The target was a YwqK family antitoxin from a toxin-antitoxin system of a Fusobacteriales bacterium.

Target sequence: MKKVIIFIFIIFMANKSYSNQIKKEYYKNNSIFSEEEYQNNNKNGLSIFYFPDGKIFLKAEYKNNKLEGSLEKYYDTGKLEYIEKYRDNMLIYKKKFAYYDGHLYYEASYKNGNLDGVEKAYYKNGKLKWITTYKNGKKNGVDKIYFPNGKIREEKTYKNGKLNGICRKYRMDGSIESEVRYKNKVFSAREIIMSIRIP

Starting nanobody, numbered sequentially along the chain: QVQLQESGGGLVQAGGSLRLSCTYSGQTLINYGMGWFRQAPGKERETVATISDSDGKTQYADAVKGRFTISRDNAKDTVYLEMNSLKPEDTAVYYCASLLLFGGRPVILNWGQGTQVTVSS

Backbone model:
């Protein structure tokens, strides 16, 4: 606690040497609502927003009015709700944490505003629940679902949003329940809705 | 680089209509709420309308309820403000913003450049 306060103070003192301004806003009862760093009338540095009780509910890093670096949102308990990473106002990565116990339950990678790379969900026990691979917002590569004990439940392969390759479902004992090979299957609207993942 | 770009402002007679548009080029729009704000000469910037990020819930300032409608088209990365029955007191620079809502209070993430709306008698 002391070290965190000293660190924040040192950062503000360094920024003051560069003529930064801090804009503050308040709740009606005069408790702090926000503190935002500006340079030359642009958001530049840290923007912090507070619950009425003084806990942080949002921190965001800016460079010349653009999100650049981390954006962190907090629950009213003071625990992290999610972390986003930005470059030049564009989301590149997101993690989400559960309200009740703070466990990581979701993370995803983005490029140009679309899912790109891996999207993952986790069980409360920390084991992988599912993983899906994307390219330019379309499923492309491996798509796996797991049982809570970490054993594989289902695997598929996508190419440009279409099932392409062997798709397997497994029983809890690891035996194969079904195996189907697809070549560029196009999904109906109902099939797409039935396949929506819930983290 | 351009983040939020407003368009559709201009001069209109009292009782007329305008449609403002705001296009986002950072592709964070779908993950956040959006809002329209306005600033008349010599006054503080005020909230006009907001639309929530996840459920699409809208809120309006009392002065514009029943006359203005906020909407978004995620396919076009665009937020609209339909302004009907315009009054001279609606004259202001109108700003689009991306935001989070906390207890109905907007937390502004990004501001647009603004577009002038002038309503003449």
């Amino acid at each position: 606690m002391k070290k965190v306060i000293i660190f924040i103070f040192i950062i503000f003192m360094a920024n003051k040497s560069y003529s930064n301004q801090i804009k503050k806003e308040y709740y009606k009862n005069n408790s702090i609502f926000s503190e935002e760093e500006y340079q030359n009338n642009n958001k530049n540095g840290l923007s912090i927003f507070y619950f009425p009780d003084g806990k942080i509910f949002l921190k965001a890093e800016y460079k010349n009015n653009k999100l650049e670096g981390s954006l962190e949102k907090y629950y009213d308990t003071g625990k992290l709700e999610y972390i986003e990473k930005y470059r030049d106002n564009m989301l590149i990565y997101k993690k989400k944490f559960a309200y009740y116990d703070g466990h990581l339950y979701y993370e995803a990678s983005y490029k140009n505003g679309n899912l790109d790379g891996v999207e993952k969900a986790y069980y409360k026990n920390g084991k992988l629940k599912w993983i899906t691979t994307y390219k330019n917002g379309k499923k492309n590569g491996v798509d796996k679902i797991y049982f809570p004990n970490g054993k594989i439940r289902e695997e598929k392969t996508y190419k440009n949003g279409k099932l392409n390759g062997i798709c397997r479902k497994y029983r809890m004992d690891g035996s194969i329940e079904s195996e189907v090979r697809y070549k560029n299957k196009v999904f109906s609207a109902r099939e797409i809705i039935m396949s929506i993942r819930i983290p | 680089q351009v983040q939020l770009q407003e368009s559709g402002g201009g001069l209109v007679q009292a009782g007329g209509s305008l449609r403002l548009s705001c296009t986002y080029s950072g592709q964070t729009l779908i993950n956040y709420g959006m809002g329209w704000f306005r600033q008349a000469p010599g006054k503080e910037r005020e909230t006009v309308a907001t639309i929530s990020d996840s459920d699409g819930k809208t809120q309006y300032a009392d002065a514009v309820k029943g006359r203005f409608t906020i909407s978004r088209d995620n396919a076009k990365d665009t937020v609209y403000l339909e302004m009907n029955s315009l009054k001279p007191e609606d004259t202001a620079v109108y700003y689009c913003a991306s935001l989070l809502l906390f207890g109905g209070r907007p937390v502004i993430l990004n501001w647009g450049q603004g577009t002038q709306v002038t309503v003449s008698s």

All structures and changes in binding described here were computed, not measured.

The first mutant carried Y32R in the binder's CDR1, where the tyrosine had hydrogen-bonded to target E84 and Y86. With this mutation, the complex was predicted to form more readily. R32 kept the bond to Y86, added one to target Y82 and formed a salt bridge with E84. The charge pairing probably outweighed any repulsion from nearby target K94. This mutant became the template, the best design so far and the basis for further mutations.

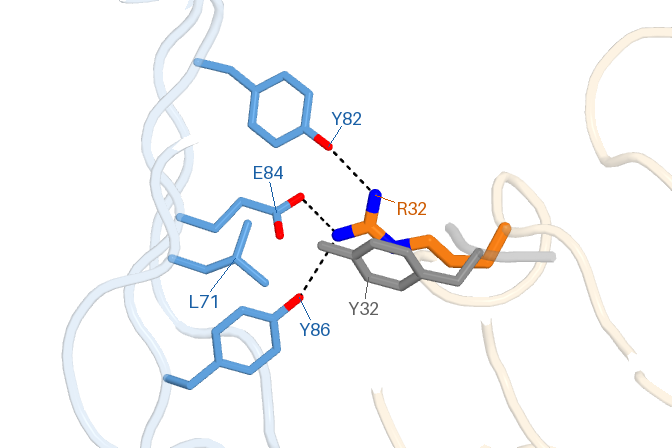
Y32R beside target L71, Y82, E84 and Y86, with the old side chain gray, the new one orange and target residues blue. Throughout, dashed lines are the polar contacts of just the one model drawn; the text goes by what most predictions agree on, which may be fewer bonds.

In CDR3, N110H replaced an asparagine that hydrogen-bonded to target N89. The computed verdict was a loss. The histidine lay against target L67 instead, and binder Q27 gained a hydrogen bond to the backbone of target L115. Apparently neither made up for the small amide's bond to N89.

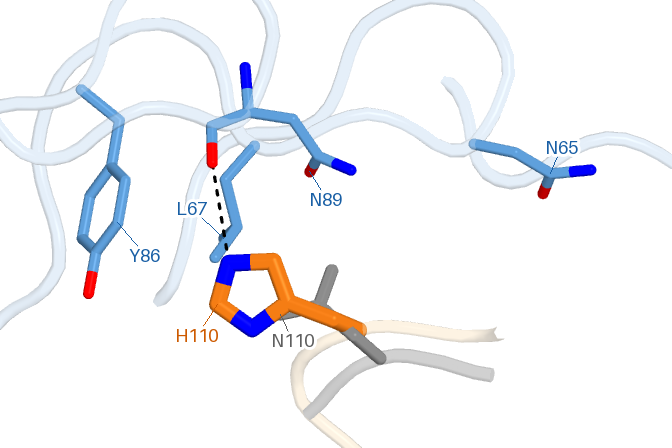
N110H with target N65, L67, Y86 and N89.

L100R altered a CDR3 leucine that rested on target L58. This form was predicted to grip the target far less tightly than the template. It could not be placed reliably, so its contacts were unknown, but a long, charged side chain was plausibly ill suited to a hydrophobic site near target K73.

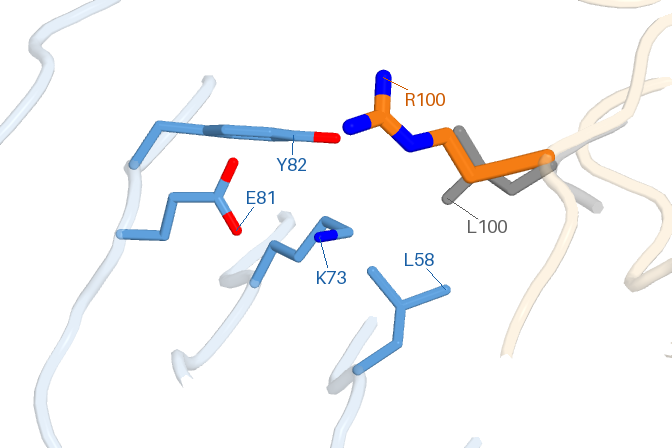
L100R laid onto the template's pose, with target L58, K73, E81 and Y82.

L100Y exchanged the same leucine, the partner of target L58, for an aromatic residue. Predicted affinity fell far below the template's. The tyrosine met target F57 and K73 rather than L58, and binder R32 lost its hydrogen bond to target Y82. The ring and its hydroxyl may have been too bulky for the site.

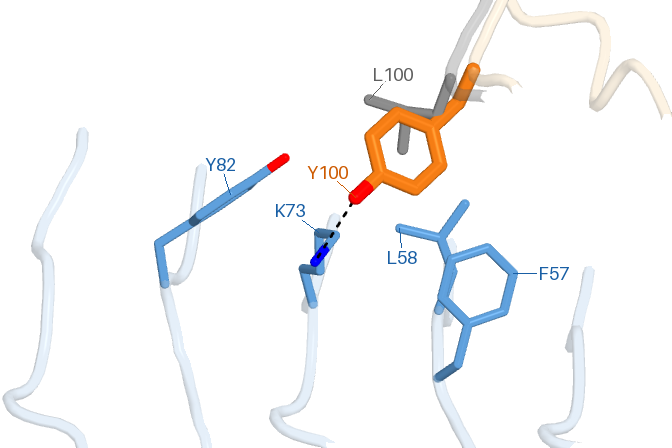
L100Y with target F57, L58, K73 and Y82.

R105H changed a CDR3 arginine that formed a salt bridge with target E25 and leaned on F33. Against the target, this mutant was predicted to perform worse than the template. H105 made no lasting contact, and the bond from binder R32 to target Y82 disappeared. Histidine, shorter and mostly uncharged, probably could not reach or hold this patch.

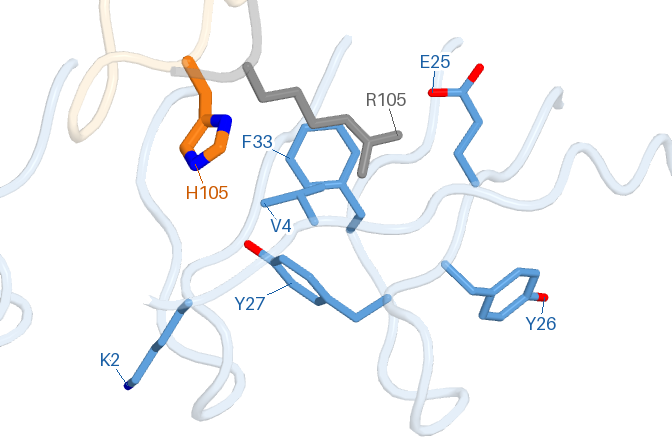
R105H with target K2, V4, E25, Y26, Y27 and F33.

T28I replaced a CDR1 threonine that only grazed target G113. The mutation lowered the modelled affinity. The isoleucine brushed target N89, while binder Q27 settled against G113. Such small shifts offered no clear explanation.

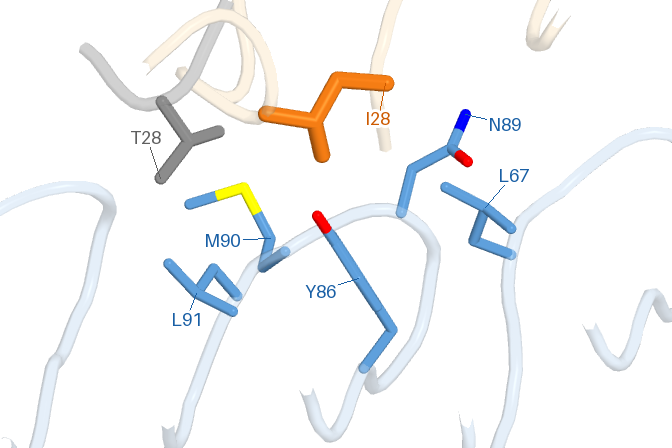
T28I with target L67, Y86, N89, M90 and L91, the template laid onto the mutant's pose.

R32W removed the binder arginine that paired with target E84 and hydrogen-bonded to Y82 and Y86. The complex was then expected to form far less readily. Tryptophan lay against target L67 and Y86 but kept none of the polar bonds, suggesting that hydrophobic bulk was a poor substitute beside a carboxylate and tyrosine hydroxyls.

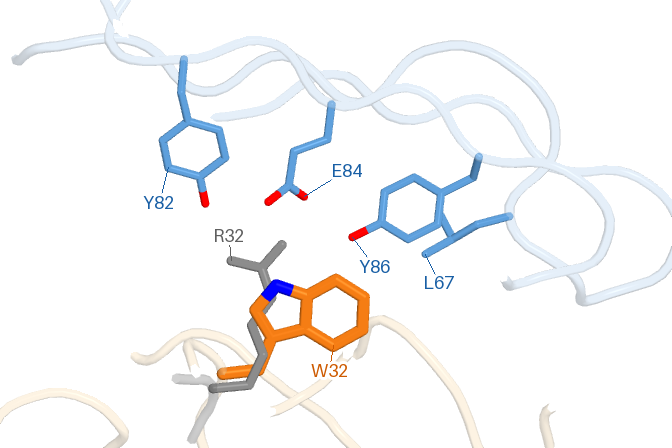
R32W with target L67, Y82, E84 and Y86.

L109V shortened a CDR3 leucine whose backbone hydrogen-bonded to target Y62. The prediction was a large loss, and no trustworthy arrangement of the complex emerged. Valine has the same backbone groups, so that bond alone did not explain the result. The leucine side chain may have helped to position the loop.

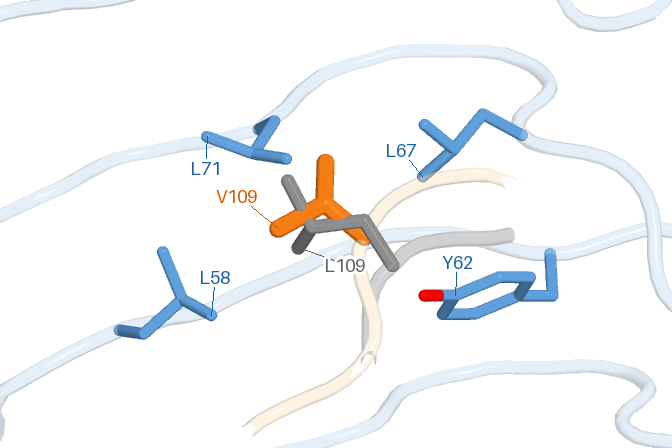
L109V with target L58, Y62, L67 and L71.

R32A cut back the binder side chain that engaged target Y82, E84 and Y86. The alanine form was predicted to hold the target less tightly than the template. A32 had no persistent contact, consistent with the value of the arginine's polar bonds. The penalty was smaller than for tryptophan, perhaps because alanine left no large ring to accommodate.

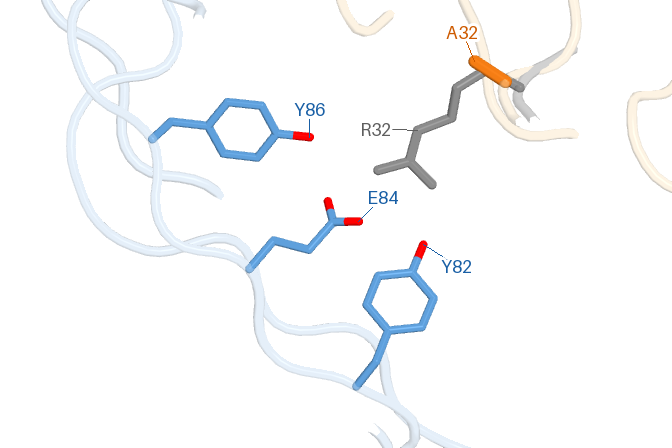
R32A with target Y82, E84 and Y86.

L109S put a small polar residue where the binder's backbone bonded to target Y62. Computed affinity was greatly diminished relative to the template. As with valine, the binder's placement was uncertain, again suggesting that leucine's size and shape mattered here.

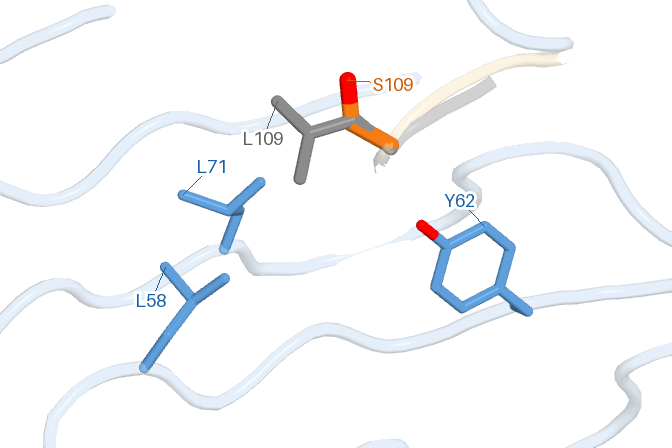
L109S laid onto the template's pose, with target L58, Y62 and L71.

N110K substituted lysine for the binder asparagine bonded to target N89. In the model, this mutant fared worse than the template. The binder sat differently on the target, and K110 found no stable partner. Like histidine, lysine seemed unable to reproduce the short amide's hydrogen bond.

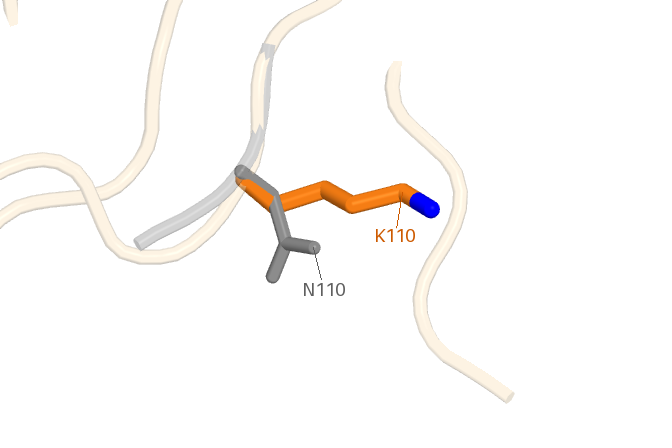
N110K, with the template laid onto the mutant's pose and no target residue close enough to draw.

L109K introduced a charge at the binder position whose backbone met target Y62. It sharply reduced the predicted affinity. The binder adopted another pose, with the lysine against target F51 and F57. Since shorter, polar and charged replacements had all been costly, the leucine probably supported the original docking geometry.

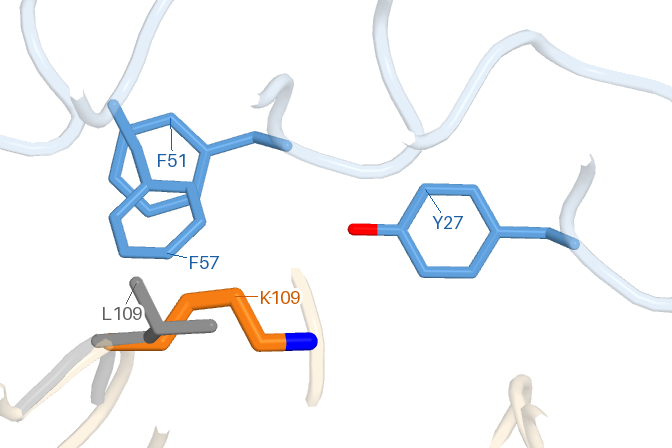
L109K with target Y27, F51 and F57, the template laid onto the mutant's pose.

L100F placed a nonpolar ring where the binder's leucine had touched target L58. The mutant was predicted to form its complex less readily than the template. F100 kept L58 and also met target K73, but binder R32 lost its bond to target Y82. The loss was milder than with tyrosine or arginine, so the site appeared to prefer a nonpolar side chain, ideally a compact one.

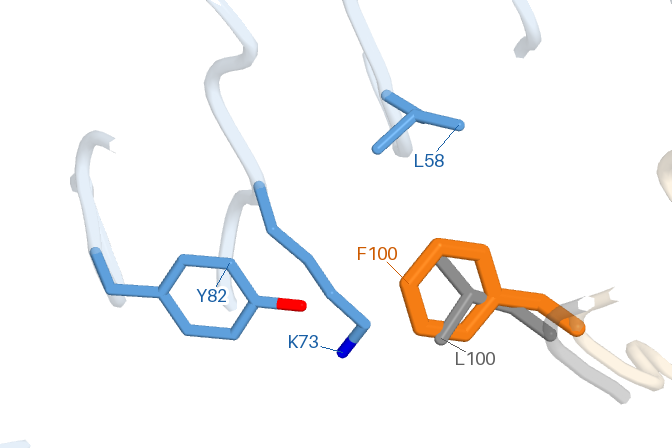
L100F with target L58, K73 and Y82.

F102V trimmed a CDR3 phenylalanine that lay against target Y27, F51, P52 and F57. The calculation returned a gain. Valine retained only F51 and F57, but binder L100 now reached target F57, and binder V107 reached target F33. The smaller residue probably let the whole loop settle more closely onto the aromatic surface. This mutant, carrying Y32R and F102V, became the template.

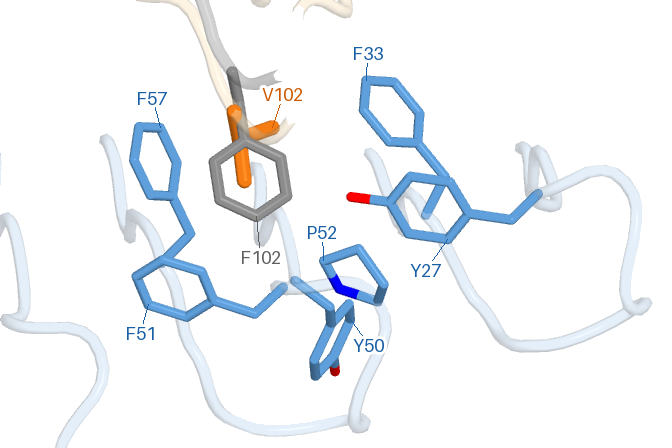
F102V with target Y27, F33, Y50, F51, P52 and F57.

L29S changed a CDR1 leucine that had no steady hold on the target. The serine form was predicted to bind about as tightly as the template, which was kept. S29 likewise made no lasting contact, and binder T28 slipped off target L91. Position 29 seemed to contribute little directly.

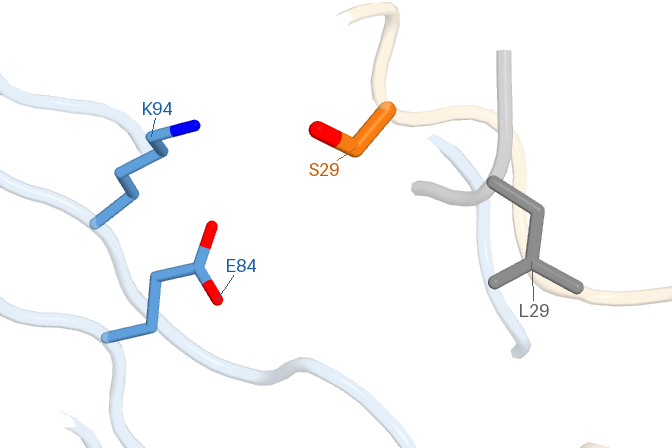
L29S with target E84 and K94.

R105K replaced the binder arginine that paired with target E25, hydrogen-bonded to the backbone of Y26 and rested on F33. Predicted affinity was roughly retained, and the template stood. Lysine lay along target Y27 and F33 without either polar bond, while binder L100 lost contact with target L58. Taken with the histidine mutant, this suggested that a long, positive side chain covering F33 mattered more than the salt bridge itself.

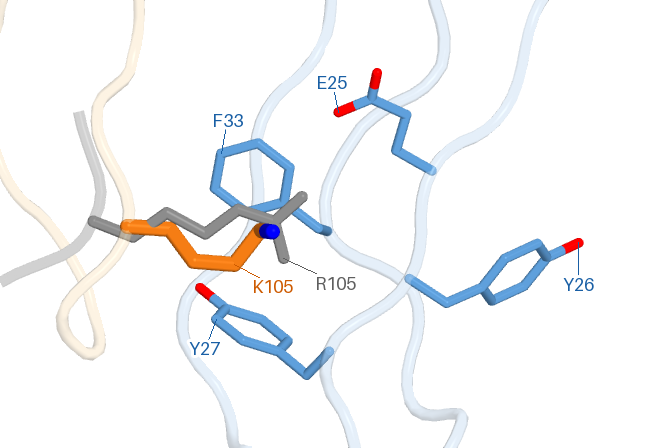
R105K with target E25, Y26, Y27 and F33.

T28I was then made in the template containing V102, where the threonine sat against target L91, Y110 and G113. The mutant was computed to perform on par with the template and was not adopted. Isoleucine only skimmed target N89, Y110 and G113. The contacts did not explain why the mutation cost less here, but extra hydrophobicity had helped in neither background.

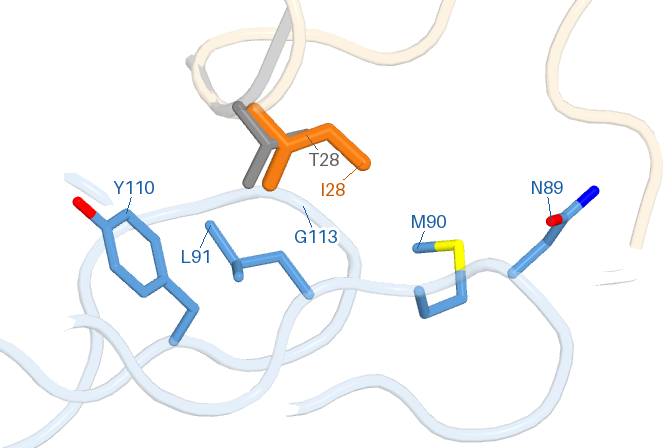
T28I with target N89, M90, L91, Y110 and G113.

G26S added a side chain to a CDR1 glycine that lightly brushed target G113 and N114. It left the predicted affinity about unchanged and was not carried forward. Serine made no steady contact, and the backbone of binder I108 lost its hydrogen bond to target K43. Position 26 was probably peripheral.

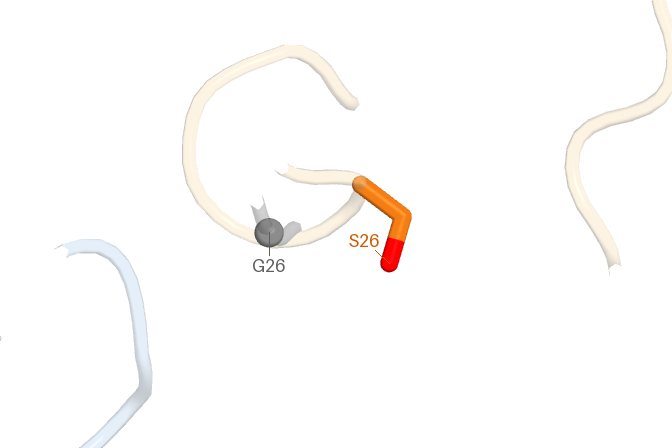
G26S, with the template laid onto the mutant's pose and no target residue close enough to draw.

The best design overall combined Y32R and F102V. Its interface was modelled with confidence, and it was predicted to bind far better than the starting nanobody.

Final sequence: QVQLQESGGGLVQAGGSLRLSCTYSGQTLINRGMGWFRQAPGKERETVATISDSDGKTQYADAVKGRFTISRDNAKDTVYLEMNSLKPEDTAVYYCASLLLVGGRPVILNWGQGTQVTVSS

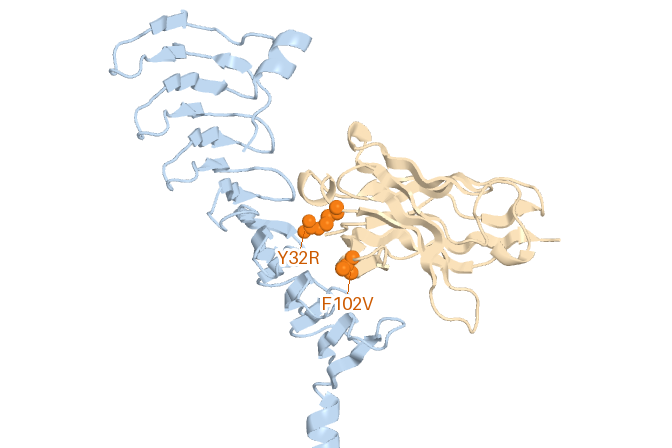
The final complex, with the target pale blue, the binder pale orange and the side chains of Y32R and F102V as orange spheres.

For this target, the predictions favored a binder that combined polar anchors with compact hydrophobic packing. In CDR1, position 32 was best served by arginine, which paired with target E84 and hydrogen-bonded to Y86. In CDR3, leucine at 100 and valine at 102, together with the unchanged V107, covered the target surface formed by F33, F49, F51, F57 and L58. Position 105 favored a long, positive side chain, arginine or lysine, over target F33. Position 109 favored leucine, although its visible link to target Y62 ran through the backbone, and position 110 favored asparagine, bonded to target N89.

The predictions argued against aromatic rings at binder positions 100 and 102, arginine at 100, tryptophan or alanine at 32, histidine at 105, larger basic residues at 110, and replacing L109. The mutations tested at 26, 28 and 29 offered no predicted gain.